Interviewer: What is the target?

Designer: A DUF3892 domain-containing protein from Chloroflexota, possibly just one domain of it.

Interviewer: The target sequence is MLKPIFSRPKYDGVVEAVHYEDDGQVAWVRAYERRGPTWSDHVLLDRQTLINRLKKGRRFYAGDRNEFQASEFEVSSRIKLVKTKNGEAIVLGKDKAEKDDLGSLPVI

The starting binder, a nanobody numbered sequentially along its chain, is QVQLQESGGGLVQAGGSLRLSCAASGSNFSDNIMGWYRQAPGKQREFVAISYRTSVVYAGSVKGRFTISRDNAKNTVYLQMNSLEPEDTAVYYCNVVQGYVGYWGQGTQVTVSA

The predicted pose of the binder on its target:
Amino acid sequence: MLKPIFSRPKYDGVVEAVHYEDDGQVAWVRAYERRGPTWSDHVLLDRQTLINRLKKGRRFYAGDRNEFQASEFEVSSRIKLVKTKNGEAIVLGKDKAEKDDLGSLPVI
Amino acid sequence: QVQLQESGGGLVQAGGSLRLSCAASGSNFSDNIMGWYRQAPGKQREFVAISYRTSVVYAGSVKGRFTISRDNAKNTVYLQMNSLEPEDTAVYYCNVVQGYVGYWGQGTQVTVSA
Repeated sequence: MLKPIFSRPKYDGVVEAVHYEDDGQVAWVRAYERRGPTWSDHVLLDRQTLINRLKKGRRFYAGDRNEFQASEFEVSSRIKLVKTKNGEAIVLGKDKAEKDDLGSLPVI
Repeated sequence: QVQLQESGGGLVQAGGSLRLSCAASGSNFSDNIMGWYRQAPGKQREFVAISYRTSVVYAGSVKGRFTISRDNAKNTVYLQMNSLEPEDTAVYYCNVVQGYVGYWGQGTQVTVSA
């Protein structure tokens, strides 16, 4: 338990909502990003920006800000990149996919 | 709740400029995502630009040519379109997201002639 206090935080970003293109690809997400010991306000990340974050090892989870808890976020599954035939897909908690799918995240 | 009024579309020669406006009324305008989408005949609707607080995101095809801006006092979002090309011809739609609810305008036609 003390090790997490002296090491890297458990996650680096929280995605709370997604907008898809008509073809089903993620266009952008509404998220929070960790900025050192603090968190950003809401930001929008387009698909390529989110992919770049994930490729750099930043850990993003689906979730929302919790008004009543010290942690400030309730998170669920990790957002991942998986390889497809012709590229990459952004997925929620899965190890395989052929297209983007952020599951039960609110679509806005 | 939210009603959107688009304006500024029209016919323009290639290389020209247009400025689209979208005025939002009804609900409190604060803290909304506002943006522009477009749909050319026979194509899927595509994202053009969105603005939320300090974040602005553009589609790759319009970066450097289009600029989104907003006037919160007037509840209005703008799209300045410069260096227009025939491929920019489409119906342009305003989109506003308040919380988790999205609203769409009726669209305004932009036609760019060669």

Where does it sit?

Designer: On target strands carrying Ala17, His19, Trp28, Arg30, Leu44 and Asp46, and on loops carrying Asp41, His42, Pro106 and Ile108. The nanobody uses its three CDR loops and some framework. All structures and binding effects here are predictions from assessing modelled interfaces, not measurements.

Interviewer: In the first trial, does Ile50→Leu + Tyr52→Trp reduce the predicted hold on the target?

Designer: Yes, the hold is reduced. In CDR2, Ile50 lies against the target's Trp28 and Leu44, while Tyr52 meets its Arg30 and Leu44 and hydrogen-bonds to its His42. The variant has no reliable placement. Either reshaped side chain could spoil the fit, and both edits are dropped.

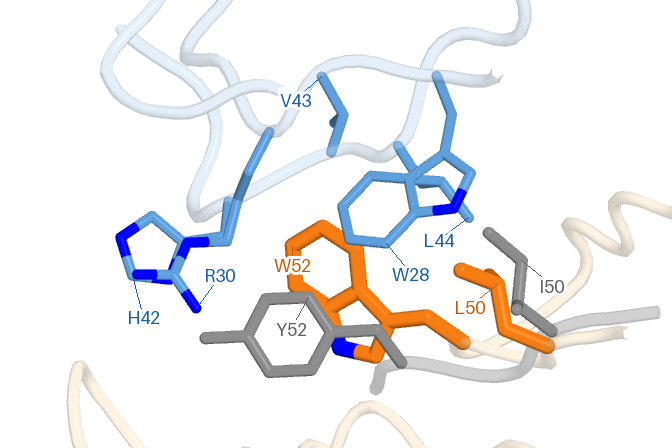
Ile50→Leu + Tyr52→Trp near Trp28, His42 and Leu44, with old side chains gray, new ones orange and target residues blue. Here and below, any dashes link polar atoms that lie close in one sampled model; the text goes by what most predictions agree on, which may be fewer bonds.

Interviewer: Rate Gly99→Trp: helps, hurts, or neutral?

Designer: It hurts predicted binding. Gly99 in CDR3 hydrogen-bonds through its backbone to the target's Arg30. With tryptophan the binding arrangement is uncertain, perhaps because the large ring lacks room. Glycine stays.

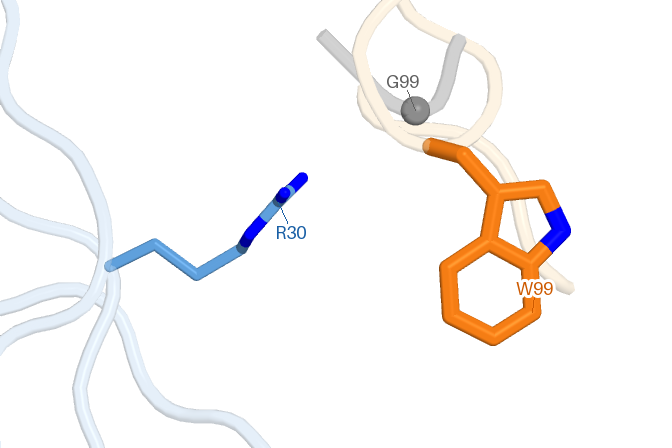
Gly99→Trp beside the target's Arg30.

Interviewer: Does Gly102→Asn strengthen the modelled hold?

Designer: Yes, it strengthens predicted binding. This CDR3 glycine has no consistent target contact, whereas asparagine grazes the target's Ile108. So light a touch hardly explains the gain, though replacing glycine may also steady the loop. The edit enters the parent sequence, the best design so far.

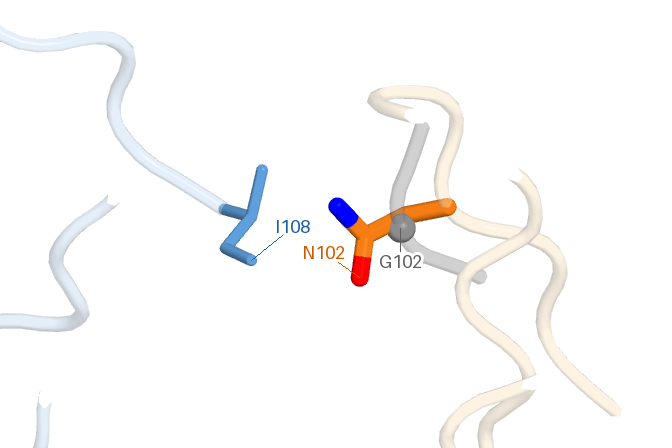
Gly102→Asn beside the target's Ile108.

Interviewer: Is Arg53→Ile + Val97→Ile predicted to improve on the parent sequence?

Designer: Yes, an improvement. In CDR3, the longer Ile97 keeps valine's contact with the target's Ile108 and also reaches its Trp28. In CDR2, Ile53 gives up arginine's salt bridge to the target's Asp41 and finds no steady partner. The binder also loses Ile33's contact with Trp28 and Tyr52's hydrogen bond to His42. The salt bridge seems dispensable, but neither edit can take sole credit. Both carry forward.

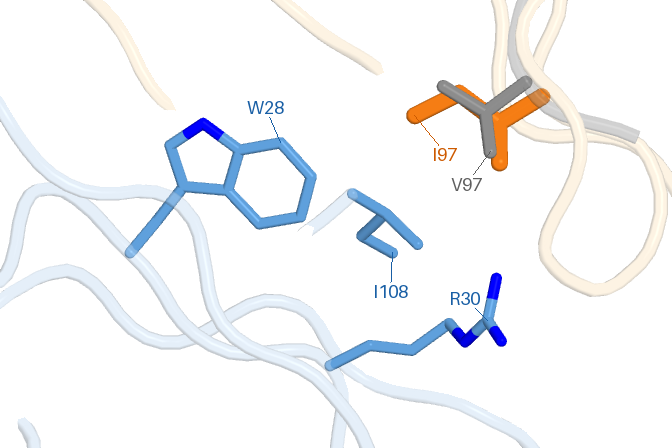
Val97→Ile near the target's Trp28 and Ile108.

Interviewer: Does Tyr52→Gly + Ile97→Val weaken the predicted hold?

Designer: No, it becomes firmer. Tyr52 rests against the target's His42 and Leu44, while glycine only brushes Leu44. Restoring Val97 keeps the target's Ile108 but lets go of Trp28, and the binder's Ser55 stops nestling against Leu44. These losses don't explain a gain, although removing the ring might let CDR2 settle more comfortably. Both edits are kept.

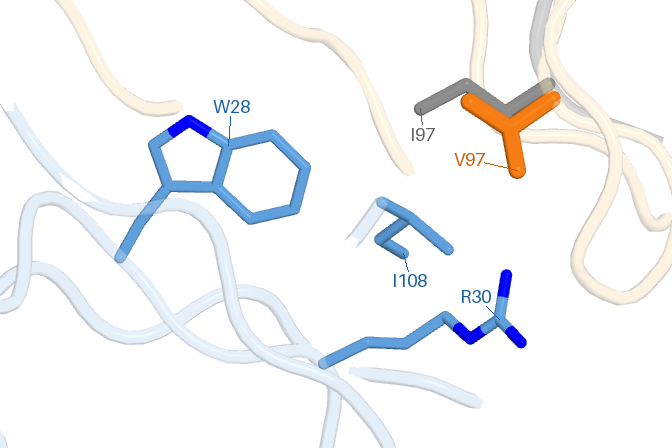
Ile97→Val near the target's Trp28 and Ile108.

Interviewer: How does Ile33→Val + Tyr100→Pro rate?

Designer: It hurts badly in the prediction. Ile33 in CDR1 now touches the target's Trp28, Arg30 and Leu44, and Tyr100 in CDR3 covers its Ala17, Pro106 and Ile108. The variant finds no dependable position. Valine shortens one nonpolar contact surface, while proline removes a ring and constrains the backbone, so either could be responsible. Neither is kept.

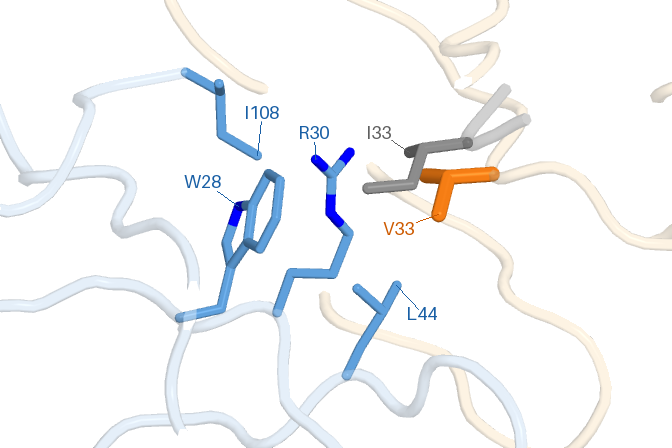
Ile33→Val near the target's Trp28, Arg30 and Leu44.

Interviewer: Is Ile33→Tyr + Val57→His expected to strengthen binding?

Designer: No, predicted binding gets much weaker. Ile33 and CDR2's Val57 both lean on the target's Trp28 and Leu44, with Val57 also reaching Asp46. No trustworthy complex emerges with the replacements. Bulkier, more polar rings may suit this hydrophobic patch poorly, so the parent sequence stands.

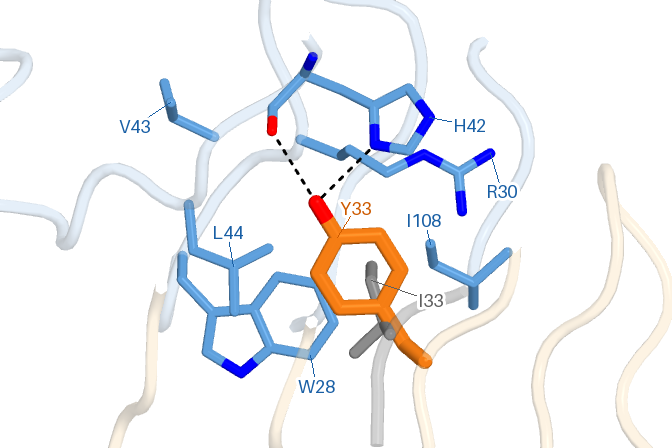
Ile33→Tyr near the target's Trp28, Arg30 and Leu44.

Interviewer: Does Ser55→Leu + Val57→Phe come out ahead of the parent sequence?

Designer: No, it is a large predicted step backward. Ser55 in CDR2 hydrogen-bonds to the backbone of the target's Leu44. Leucine's side chain cannot, and only skims Leu44 and Asp46. Phe57 keeps valine's partners, but the binder shifts. Its Ile33 gains the target's His42 and Val43, and Val97 gains His42, while framework residues Tyr37, Gln44 and Phe47 lose the target's His19, Asp22 and Ala27, respectively. The new contacts apparently don't repay those losses, and the pair is discarded.

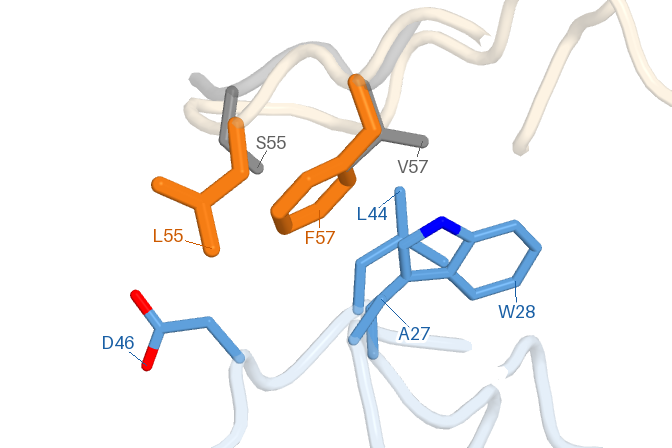
Ser55→Leu + Val57→Phe near the target's Trp28, Leu44 and Asp46, with the old binder laid onto the new pose.

Interviewer: Does Ser51→Gly + Gly99→Val loosen the modelled grip?

Designer: No, it is about the same. CDR2 position 51 just brushes the target's Leu44 either way, and Val99 retains the backbone hydrogen bond to its Arg30. That bond needs no particular side chain, so valine may fit where tryptophan seems not to. The parent sequence is unchanged.

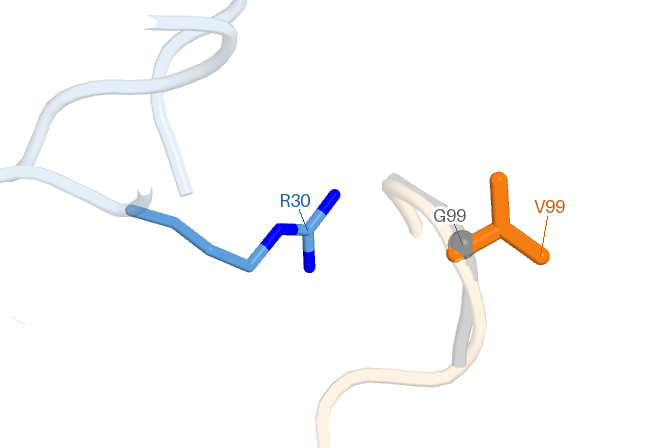
Gly99→Val beside the target's Arg30.

Interviewer: Helps, hurts, or neutral for Ser55→Gln + Asn102→Gln?

Designer: It hurts predicted binding. Gln55 keeps the hydrogen bond to the target's Leu44 backbone and adds contact with Val43, while Gln102 settles against the target's Ile108. However, the binder's Tyr100 loses Ile108 and its Val57 loses Trp28. The longer side chains may displace more useful contacts than they make, and both are dropped.

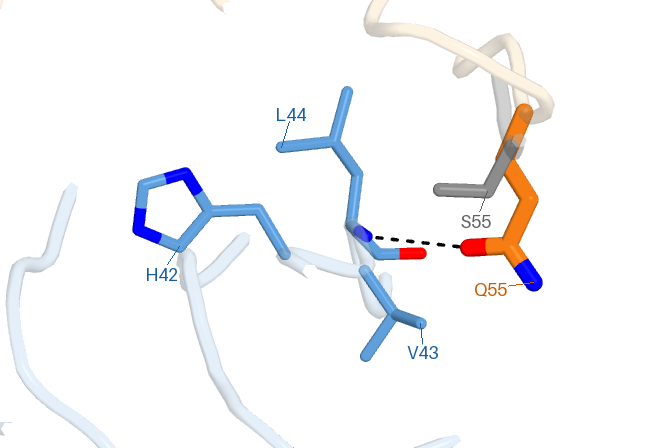
Ser55→Gln near the target's Val43 and Leu44.

Interviewer: Does Tyr100→Phe tighten the predicted hold?

Designer: No, binding stays roughly where it is. Phenylalanine covers the same target residues, Ala17, Pro106 and Ile108. Only the hydroxyl is removed, which suggests that the ring does the work on this nonpolar surface. Tyrosine stays.

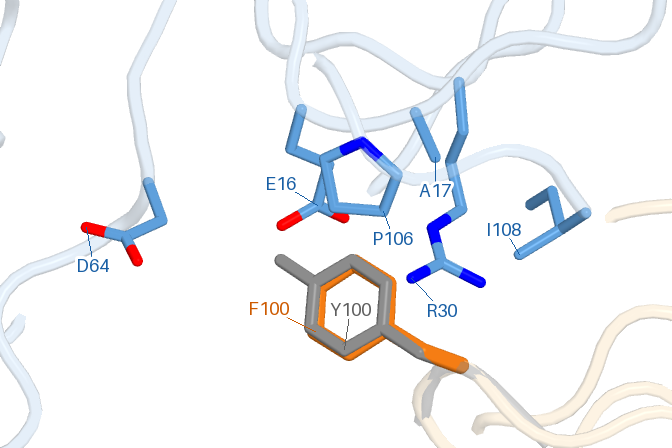
Tyr100→Phe near the target's Ala17, Pro106 and Ile108.

Interviewer: Is Ile33→Met + Tyr100→Ile a predicted improvement?

Designer: No, a step backward. Met33 keeps isoleucine's partners and extends to the target's Ile108, but Ile100 holds only Pro106 and Ile108, missing Ala17. The framework's Gln44 and Phe47 also lose the target's Asp22 and Ala27. A ring may span that patch better than a branched chain, though methionine could share the blame. Neither edit is retained.

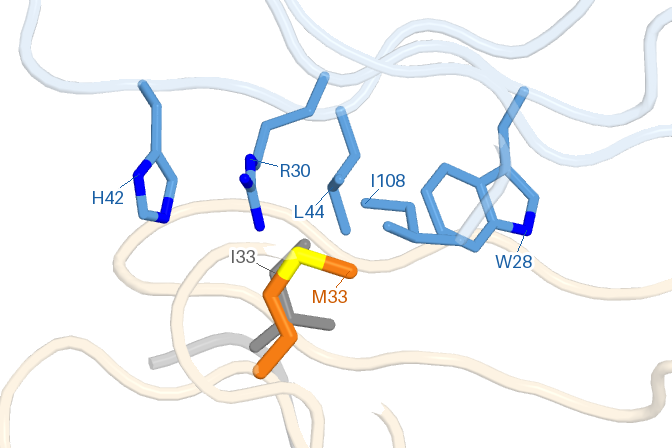
Ile33→Met near the target's Trp28, Leu44 and Ile108.

Interviewer: Does Asn32→Asp + Ser55→Thr reduce the expected hold?

Designer: No, the predicted hold becomes firmer. Threonine preserves the hydrogen bond to the target's Leu44 backbone and, with one extra methyl group, fits against Val43 and Leu44. Position 32 in CDR1 has no steady target contact before or after. Threonine offers the more visible explanation, but the added charge could matter too. Both join the parent sequence.

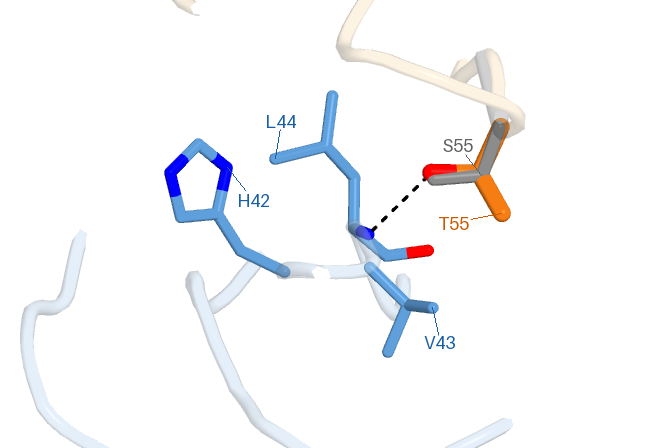
Ser55→Thr near the target's Val43 and Leu44.

Interviewer: What is the rating for Gly52→Thr + Val97→Leu?

Designer: It is predicted to hurt a great deal. Gly52 lies just within reach of the target's Leu44, and Val97 sits against its Ile108. With both enlarged, the binder's position becomes unreliable. Crowding is plausible, although these positions accommodate tyrosine and isoleucine in an earlier design, so shape may matter as well as size. Both edits are dropped.

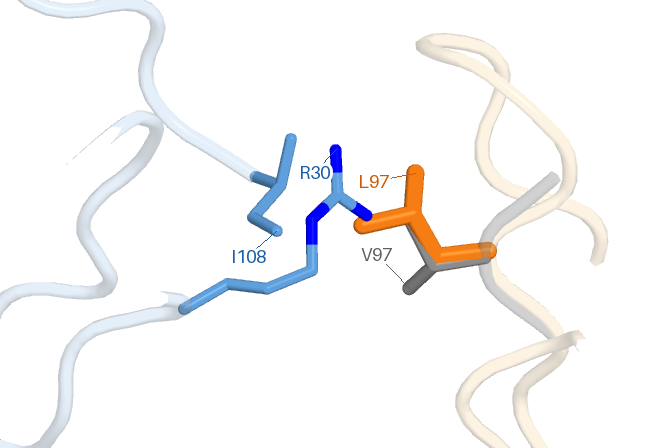
Val97→Leu near the target's Arg30 and Ile108, with the variant laid onto the earlier design's pose.

Interviewer: Does Ile50→Leu alone strengthen the modelled hold?

Designer: No, predicted binding gets far weaker. Isoleucine's fit against the target's Trp28 and Leu44 gives way to an uncertain complex. Leucine is equally large and similarly hydrophobic but branches farther from the backbone, so this spot appears to select for shape. This edit may also account for the first trial's result. Ile50 stays.

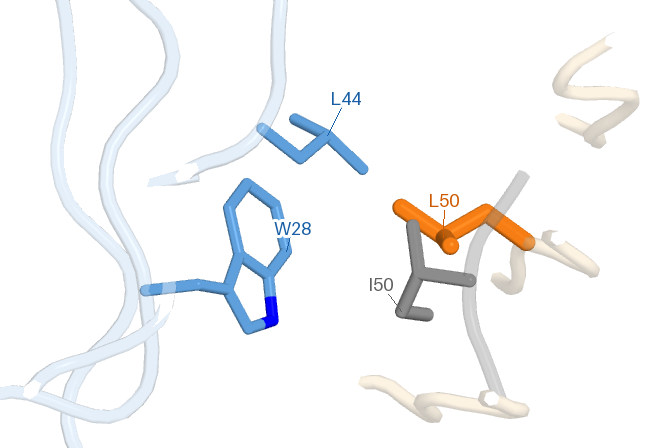
Ile50→Leu beside the target's Trp28 and Leu44.

Interviewer: Is Thr55→Lys + Tyr100→Leu predicted to beat the parent sequence?

Designer: No, it falls far behind. Thr55 grips the target's Val43 and Leu44, and Tyr100 spans its Ala17, Pro106 and Ile108. The variant cannot be placed with confidence. A long, charged lysine is an unlikely substitute for compact threonine, and leucine lacks the flat ring, but their effects can't be separated. Neither carries forward.

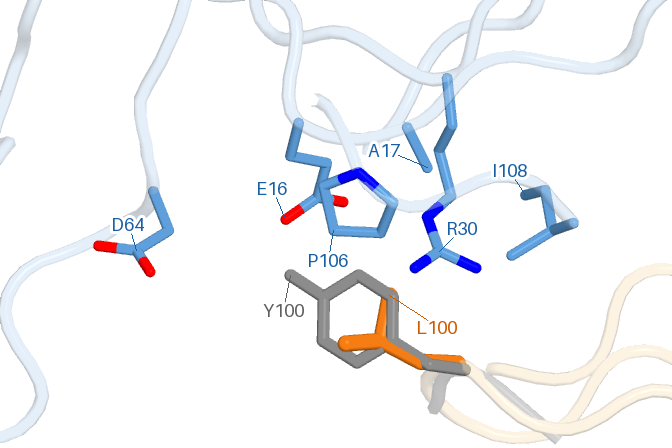
Tyr100→Leu near the target's Ala17, Pro106 and Ile108.

Interviewer: On the current parent sequence, does Tyr100→Phe reduce the predicted hold?

Designer: No, it is essentially unaffected. The ring again meets the target's Ala17, Pro106 and Ile108, so the hydroxyl looks optional here too. With no gain, tyrosine remains.

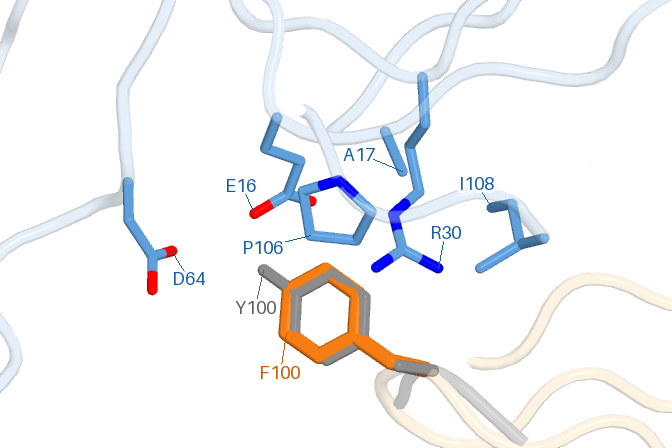
Tyr100→Phe beside the target's Ala17, Pro106 and Ile108.

Interviewer: Rate Gly99→Asp + Tyr100→Ser.

Designer: It hurts predicted binding severely. The parent sequence has Gly99's backbone bond to the target's Arg30 and Tyr100's broad nonpolar contact, while the variant has no convincing placement. Aspartate might in principle pair with Arg30, but serine is probably too small and polar to replace the ring. Neither edit is isolated, and neither is kept.

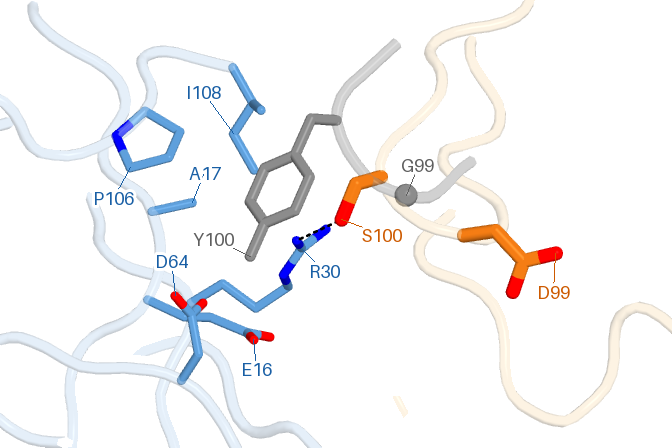
Gly99→Asp + Tyr100→Ser near the target's Arg30, Pro106 and Ile108.

Interviewer: Which design is best overall?

Designer: The one carrying Asn32→Asp + Tyr52→Gly + Arg53→Ile + Ser55→Thr + Gly102→Asn. It is predicted to bind far better than the start, with a confidently modelled interface. There, its Ile53 rests against the target's Asp41 and His42, and its framework Lys63 forms a salt bridge with the target's Asp46.

Its sequence is QVQLQESGGGLVQAGGSLRLSCAASGSNFSDDIMGWYRQAPGKQREFVAISGITTVVYAGSVKGRFTISRDNAKNTVYLQMNSLEPEDTAVYYCNVVQGYVNYWGQGTQVTVSA

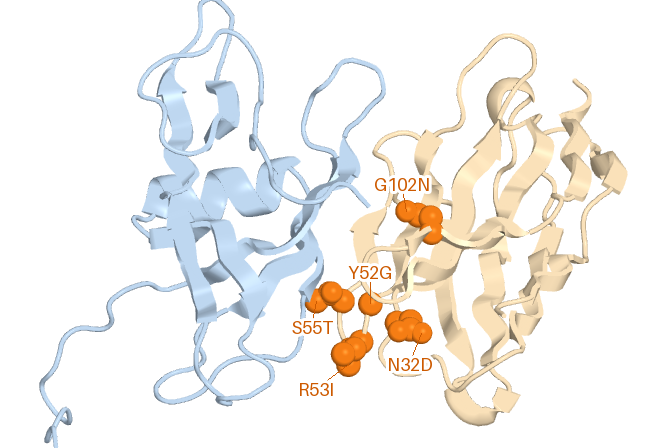
The final complex, with the target pale blue, the binder pale orange and side chains that differ from the start as orange spheres.

Interviewer: What does this target want from a binder?

Designer: The predictions favor closely fitting hydrophobic side chains around the target's Trp28 and Leu44, supplied by the binder's Ile33, Phe47, Ile50 and Val57. The evidence is clearest for isoleucine at 50. They also favor an aromatic ring at binder position 100, tyrosine or phenylalanine, over the target's Ala17, Pro106 and Ile108, with Val97 alongside and asparagine rather than glycine at 102.

Two hydrogen bonds persist: one from a compact hydroxyl-bearing residue at binder position 55, threonine in the best design, to the target's Leu44 backbone, and one between the binder's backbone at 99 and the target's Arg30. Neither a ring at 52 nor a positive charge at 53 appears necessary.

The predictions argue against leucine at 50 and tryptophan at 99. Less certainly, because those edits come in pairs, they argue against long side chains at 55, rings at 33 or 57, and giving up the ring at 100.